Interviewer: The target is the polymerase beta nucleotidyltransferase domain-containing protein from Candidatus Collierbacteria, and the binder is a nanobody; residues are numbered straight along each chain.
Target sequence: MDARLLSKIKRIIDPIRPRGFKIFMFGSRVRGDNRRYSDIDLGIEGKDRLPIKNHLDLVSAFEDSDLPFKVDIVDFTTVTDKFKLKAKENIIEI
Starting nanobody, the first baseline: QVQLQESGGGLVQAGGSLRLSCAASGNGSSRSGFGWYRQAPGKEREFVAAIDPLDETDYADSVKGRFTISRDNAKNTVYLQMNSLKPEDTAVYYCASEYDRYWGQGTQVTVSS

Backbone model:
């Protein structure tokens, strides 16, 4: 995992970080089985569903950034319990 | 494959109205949250309005009471009804969805005093 990539992701998120939500990277980049240009998977989880403005603001911030990777933003209140358990086996908190 | 296309912009006098449309096409465009952002020359893109999959809405304070976001799920189209337009509303308007991570060309709205 590239520490420079993690630092850049945190800088994009921090100005718009929603209060009361945990944000973490999961998926192939955390497991170490990713391809060179794989998408970045970010999970977001709070007590309730992420408000639509916060979700769209995050998507937009990554779109406006110079990261060369697509960033998938997943609200973990909308996924199955099986998906959560599998994804959370290996995460990096952001 | 997923594309968002904005339309409906134009030149209008202060106090007037416009209705913007955002048509979604391609796979995976059904039942998503959508929003509108705008960017005036020399300024950063800013949030305007959003509608979630349950039709709950959110608005920037500067447009609340004047703009209404809505959608027609059968047509995969999102609308922004803009009333009581002010010169400060002049901008390129962009739509966004939870699926699409690329800004399109947008639609220009120009409000003359």
């Amino acid at each position: 995992m590239d520490a420079r990539l993690l630092s850049k992701i945190k800088r994009i998120i921090d100005p718009i970080r929603p209060r009361g939500f945990k944000i973490f990277m999961f998926g192939s980049r955390v497991r170490g089985d990713n391809r060179r240009y794989s998408d970045i998977d970010l999970g977001i989880e709070g007590k309730d569903r992420l408000p639509i403005k916060n979700h769209l603001d995050l998507v937009s911030a990554f779109e406006d950034s110079d990261l060369p990777f697509k960033v998938d933003i997943v609200d973990f209140t909308t996924v199955t319990d099986k998906f959560k358990l599998k994804a959370k086996e290996n995460i990096i908190e952001i | 494959q997923v594309q968002l296309q904005e339309s409906g912009g134009g030149l209008v006098q202060a106090g007037g109205s416009l209705r913007l449309s955002c048509a979604a096409s391609g796979n995976g465009s059904s039942r998503s949250g959508f929003g509108w952002y705008r960017q005036a020359p020399g300024k950063e893109r800013e949030f305007v309005a959003a509608i979630d999959p349950l039709d709950e809405t959110d608005y920037a304070d500067s447009v609340k009471g004047r703009f209404t976001i809505s959608r027609d799920n059968a047509k995969n189209t999102v609308y922004l009804q803009m009333n009581s337009l002010k010169p400060e509303d002049t901008a390129v308007y962009y739509c966004a969805s939870e699926y699409d991570r690329y800004w399109g060309q947008g639609t220009q709205v120009t409000v003359s005093s």
The structures are modelled, and every effect on binding comes from a computed interface score rather than a measurement. Round 1 makes three mutations: F34E in CDR1, A50I in CDR2 and Y102D in CDR3. What happens?

Designer: The triple mutant ranks far worse, so the baseline stands. Before the change, the binder's F34 lightly touches the target's I52 and L56, A50 sits against I52, and Y102 lies against E63 and hydrogen-bonds to it through its backbone. With the mutations, the model no longer settles on a reliable pose. One likely problem is charge: E34 brings an acid to a greasy patch, and D102 brings one close to the target's own acid, E63. The round cannot say which mutation does the harm.

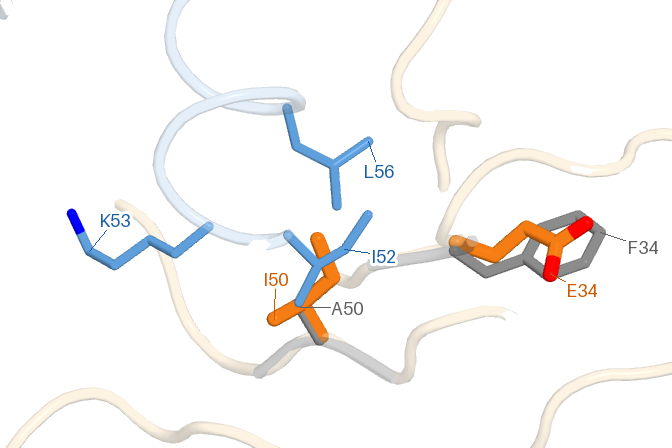
Gray shows the old side chains, orange the new ones (A50I and F34E, laid onto the earlier design's pose) and blue the target's I52, K53 and L56. Each close-up shows one of several predicted models, with close polar atoms joined by dashes; some don't hold up in repeat predictions, and the text doesn't count them.

Interviewer: Round 2 changes two CDR3 residues, E98T and R101T. How does the pair fare?

Designer: Predicted binding is stronger, and both mutations join the baseline. E98 rests on the target's I52 and H55 and hydrogen-bonds to H55. T98 gives up that bond and sits against H55 and L56 instead. T101 keeps the light contact R101 had with V59 and E63, and also brushes S60. A small, uncharged side chain at 98 probably suits the greasy L56 better than an acid does, though the two mutations are not separated.

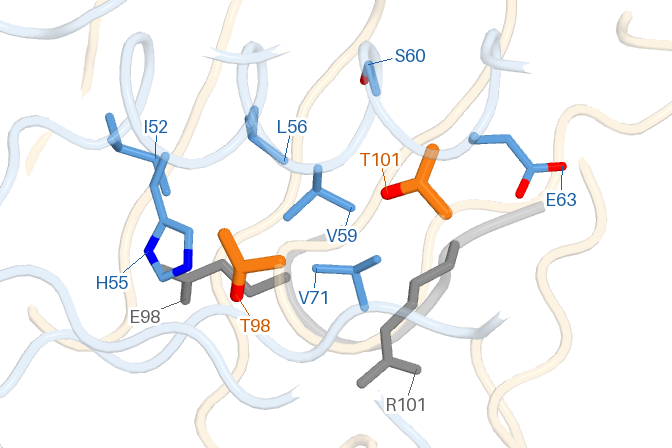
E98T and R101T, with the target's I52, H55, L56, V59, S60, E63 and V71.

Interviewer: Round 3 stays in CDR3 with T101D and Y102I. What is the verdict?

Designer: The modelled interface deteriorates badly, and neither mutation is kept. In the baseline, T101 lightly touches the target's V59, S60 and E63, and Y102 now only grazes E63. The variant has no dependable pose. D101 would place a negative charge near E63, which may well repel it. Y102I also swaps an aromatic ring for a smaller greasy chain, so the blame stays shared.

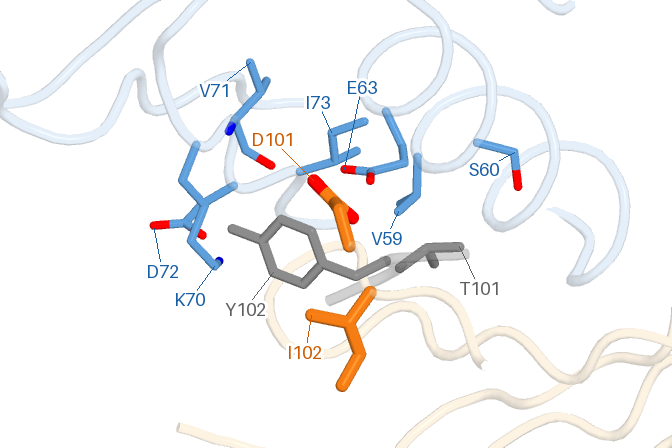
T101D and Y102I, laid onto the earlier design's pose, near the target's V59, S60, E63, K70, V71, D72 and I73.

Interviewer: Round 4 pairs I51F in CDR2 with D100L in CDR3. Better or worse?

Designer: Inferior by the score, though not a collapse, and the baseline is unchanged. F51 only skims the target's I52, just as I51 does, so its extra bulk appears to buy nothing. D100 lies against K70, whereas L100 leaves that lysine and merely touches V59. Losing an acid beside a lysine could contribute, but this pair doesn't prove it.

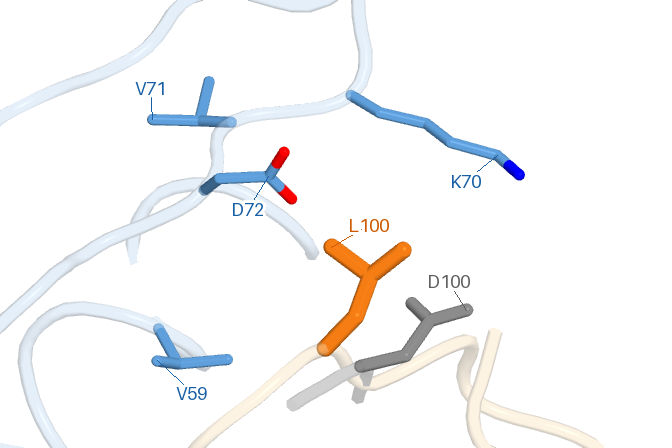
D100L, with the target's V59, K70, V71 and D72.

Interviewer: Round 5 brings G35N in CDR1, E56A in CDR2 and Y102K in CDR3. Where does that land?

Designer: It is predicted to bind far more weakly, so all three are dropped. G35 lightly touches the target's L56, E56 has no lasting contact, and Y102 grazes E63. None of these survives in a trustworthy pose. A lysine near E63 ought to be acceptable on charge alone, so charge doesn't explain the result. Giving position 35 a side chain where glycine has none is a plausible cause, but not an isolated one.

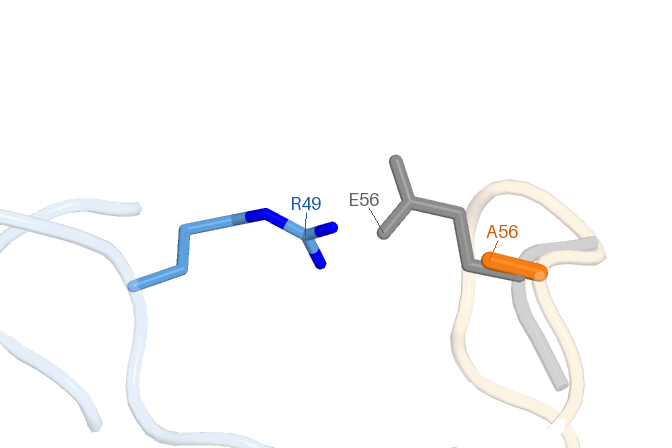
E56A, laid onto the earlier design's pose, near the target's R49.

Interviewer: In round 6 the mutations are G33D in CDR1 and L54F in CDR2. What do the predictions say?

Designer: They rank the variant far worse, and the baseline carries on. G33 lightly touches the target's I52 and L56, while L54 lies along R49. The mutant's placement is too uncertain to read new contacts from. An acid at 33 would face two greasy residues, a poor match in polarity, but L54F may share the fault.

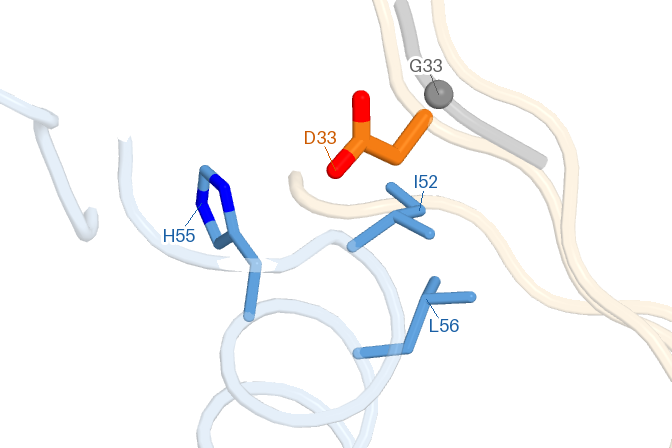
G33D, laid onto the earlier design's pose, with the target's I52, H55 and L56.

Interviewer: Round 7 combines D52E in CDR2 with D100N in CDR3. Does it hold up?

Designer: No, the interface score falls steeply and both are rejected. D52 forms a salt bridge with the target's R49 and also touches I52, and D100 lies against K70. The model finds no convincing pose for the mutant. E52 keeps the negative charge, so its extra length may be what fits badly, while N100 removes a charge near K70. The pair leaves both possibilities open.

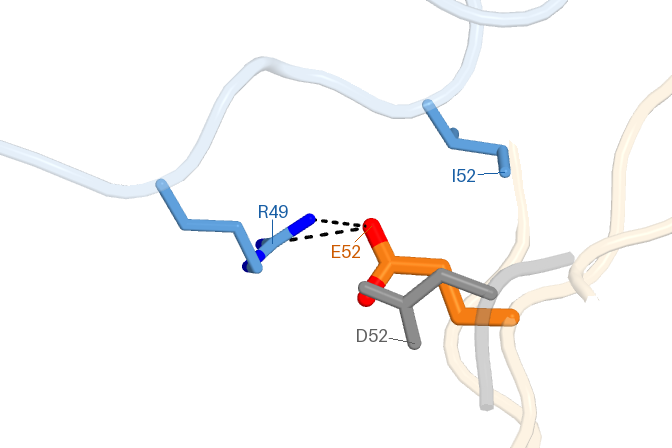
D52E, beside the target's R49 and I52.

Interviewer: Round 8 has D52E again, this time with A50V, also in CDR2. And the result?

Designer: Again far inferior by the score, with no change to the baseline. A50 sits against the target's I52, next to the D52 contacts just described. Valine is greasy, so polarity is not the obvious objection; its added size in a close contact may be. The pose is unreliable, and D52E could be responsible instead.

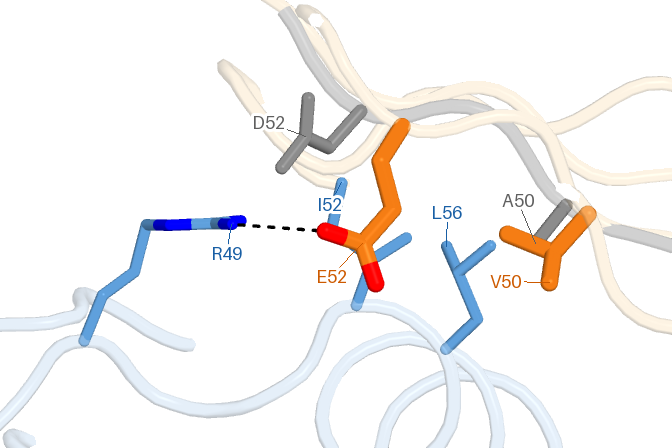
D52E and A50V, with the target's R49, I52 and L56.

Interviewer: Round 9 makes two CDR2 mutations, I51G and E56K. What changes?

Designer: Practically nothing: predicted binding is level with the baseline, which is kept. G51 brushes the target's I52 as I51 does, and neither E56 nor K56 holds a steady contact. With so little altered at the interface, a flat result is unsurprising.

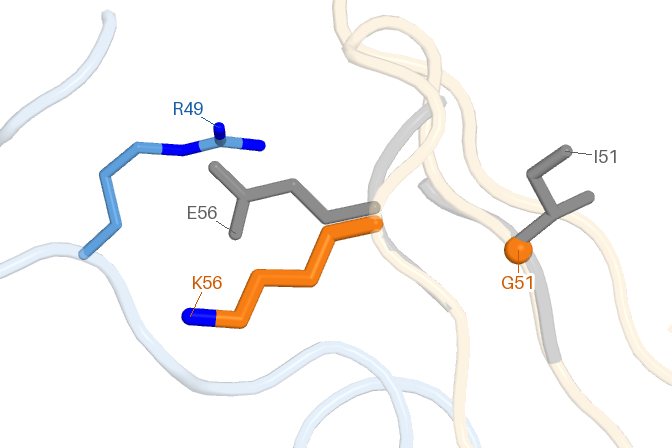
I51G and E56K, with the target's R49.

Interviewer: Round 10 tries G35A in CDR1, L54F in CDR2 and S97I in CDR3. How does it rank?

Designer: Far worse, so none is carried forward. G35 lightly touches the target's L56, L54 lies along R49, and S97 brushes L56 and V59. No dependable pose remains. All three mutations add bulk at places already near the target, so crowding is a fair guess, without saying where.

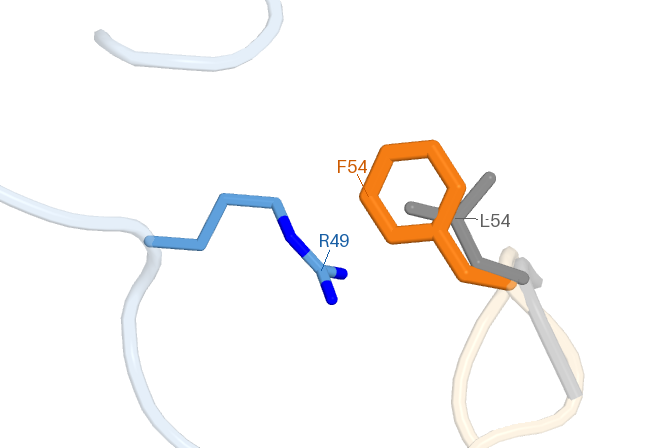
L54F, laid onto the earlier design's pose, near the target's R49.

Interviewer: Round 11 returns to CDR2 with A50V and D58Q. What is the outcome?

Designer: The modelled interface deteriorates sharply, and the baseline stays. A50 rests on the target's I52, and D58 lightly touches I52 and K53. Q58 loses an acid near a lysine, and V50 again adds size against I52. Either could matter, and the uncertain pose can't decide between them.

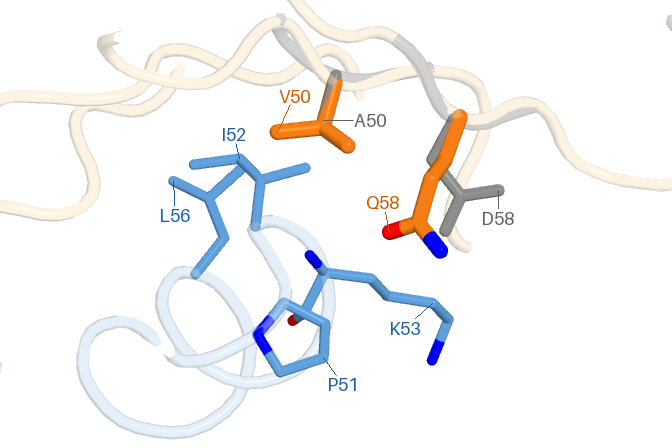
A50V and D58Q, laid onto the earlier design's pose, with the target's P51, I52, K53 and L56.

Interviewer: Round 12 puts P53Y in CDR2 alongside D100S in CDR3. What does that do?

Designer: The pair is predicted to bind more tightly, and both mutations enter the baseline. P53 has no steady contact, whereas Y53 lies against the target's R49 and T78. S100 gives up D100's contact with K70 and only touches V59. The large aromatic side chain at 53 probably accounts for much of the gain, but S100's share is unknown.

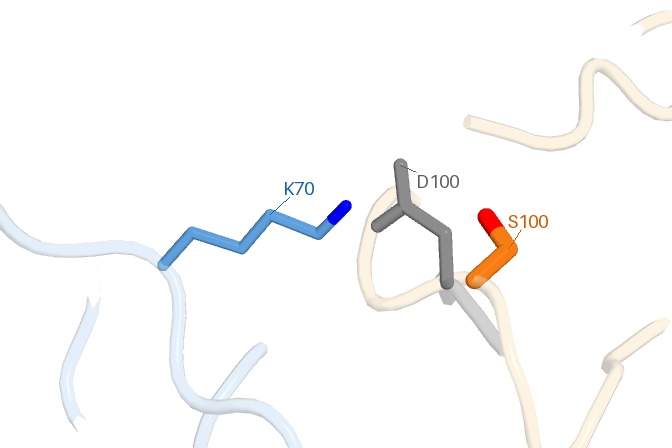
D100S, near the target's K70.

Interviewer: Round 13 mutates G35L in CDR1, plus A50S and Y53H in CDR2. Where does it come out?

Designer: Much worse by the score, and all three are discarded. The baseline has G35 near the target's L56, A50 against I52, and Y53 on R49 and T78. The mutant has no credible pose. Serine is close to alanine in size but more polar, which may suit I52 less, while L35 adds bulk and H53 offers a smaller ring. Nothing separates these effects.

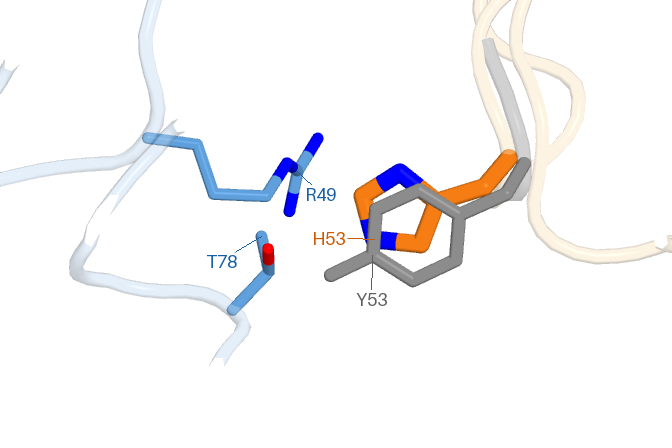
Y53H, laid onto the earlier design's pose, with the target's R49 and T78.

Interviewer: Round 14 changes D52G and D58N, both in CDR2. What follows?

Designer: Predicted binding is weaker, clearly though not drastically, so the baseline holds. G52 loses the salt bridge to the target's R49 and only brushes I52. N58 gains a firmer contact with K53, but Y53 loses its contact with T78. The missing charge pairing is the likeliest cost, and the gain at K53 does not make up for it.

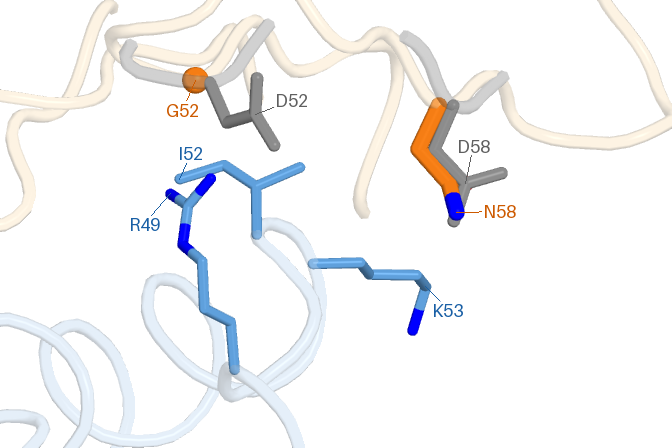
D52G and D58N, near the target's R49, I52 and K53.

Interviewer: Round 15 goes to CDR3 with S97I and T101R. How do they do?

Designer: They rank far worse, and the baseline is untouched. S97 lightly touches the target's L56 and V59, and T101 lightly touches E63, K70 and V71. The mutant's pose can't be trusted. R101 would bring a positive charge near K70, and I97 is much bulkier than serine; either might disturb the fit.

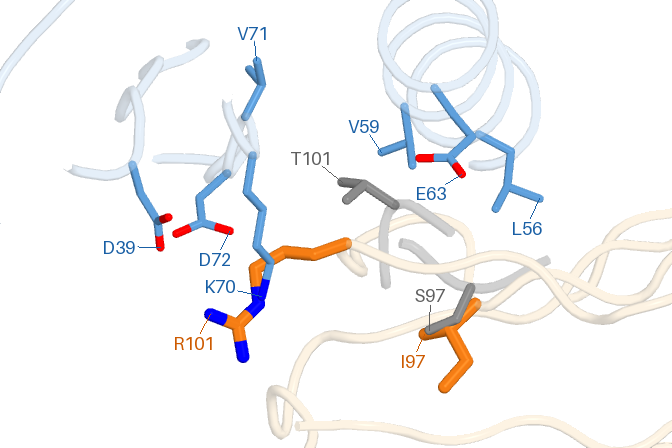
T101R and S97I, laid onto the earlier design's pose, with the target's D39, L56, V59, E63, K70, V71 and D72.

Interviewer: Round 16 makes R31K and F34Y in CDR1 and Y99S in CDR3. What is the effect?

Designer: The modelled interface improves, and all three mutations are adopted. K31 keeps R31's contact with the target's T78, including the hydrogen bond to its backbone. Y34 touches I52 and L56 as lightly as F34 does, and S99 loses a faint contact with K70. Elsewhere, the binder's Q1 now lies against K70, while Y37 loses a hydrogen bond to L56's backbone. These mixed changes don't clearly explain the gain.

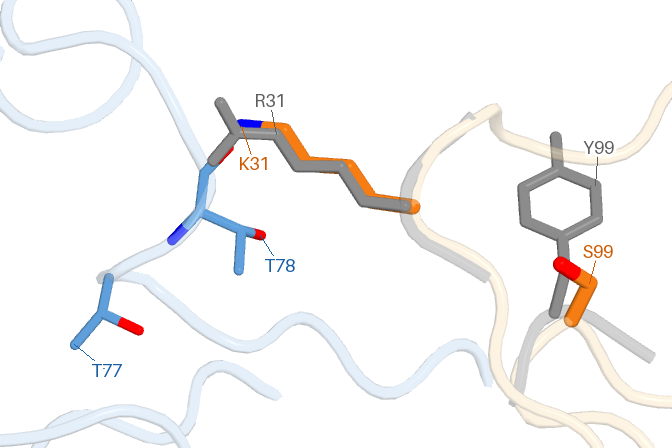
R31K and Y99S, with the target's T77 and T78.

Interviewer: So which design is best overall?

Designer: The one from round 16, which ranks far better than the start, with a confident predicted interface. It carries R31K, F34Y, P53Y, E98T, Y99S, D100S and R101T.
Best design: QVQLQESGGGLVQAGGSLRLSCAASGNGSSKSGYGWYRQAPGKEREFVAAIDYLDETDYADSVKGRFTISRDNAKNTVYLQMNSLKPEDTAVYYCASTSSTYWGQGTQVTVSS

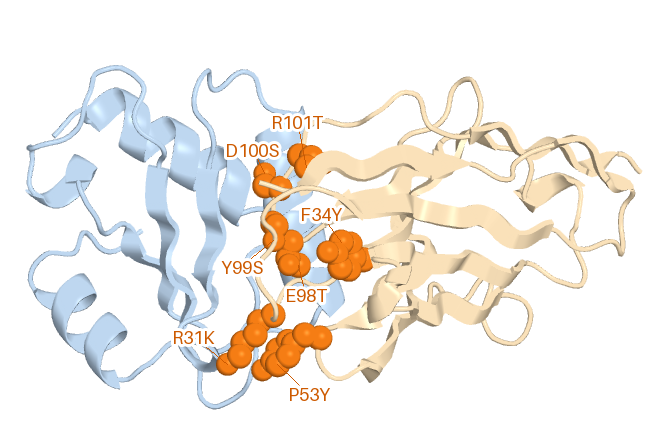
The whole complex, target in pale blue and binder in pale orange, with the side chains that differ from the start as orange spheres.

Interviewer: What does this target want from a binder?

Designer: The predictions favor an acid at 52 to pair with the target's R49. Glycine there goes with a plain loss, and even glutamate appears only in failed pairs. They also favor a large aromatic at 53, lying on R49 and T78, and a basic residue at 31, where arginine and lysine both reach T78.

Against the greasy surface around I52 and L56, small side chains look best: alanine at 50, glycine at 35, serine at 97 and threonine at 98. Larger replacements at 50, 35 and 97 occur only in variants that fail, though always in company. Acids at 33 and 34 are best avoided there too.

Near E63, threonine at 101 and tyrosine at 102 are the safer choices. Aspartate at either position coincides with a large loss, but so do other replacements, so charge is not the whole story. At 100, serine appears in a better-ranked pair and hydrogen-bonds to E63 in the best model, while leucine and asparagine appear only in worse ones.

Finally, the framework residues Y37, R45, F47 and W103 hold contacts in the first and last models alike, including R45's salt bridge with the target's D64. No round mutates them, so keeping them is prudent rather than proven.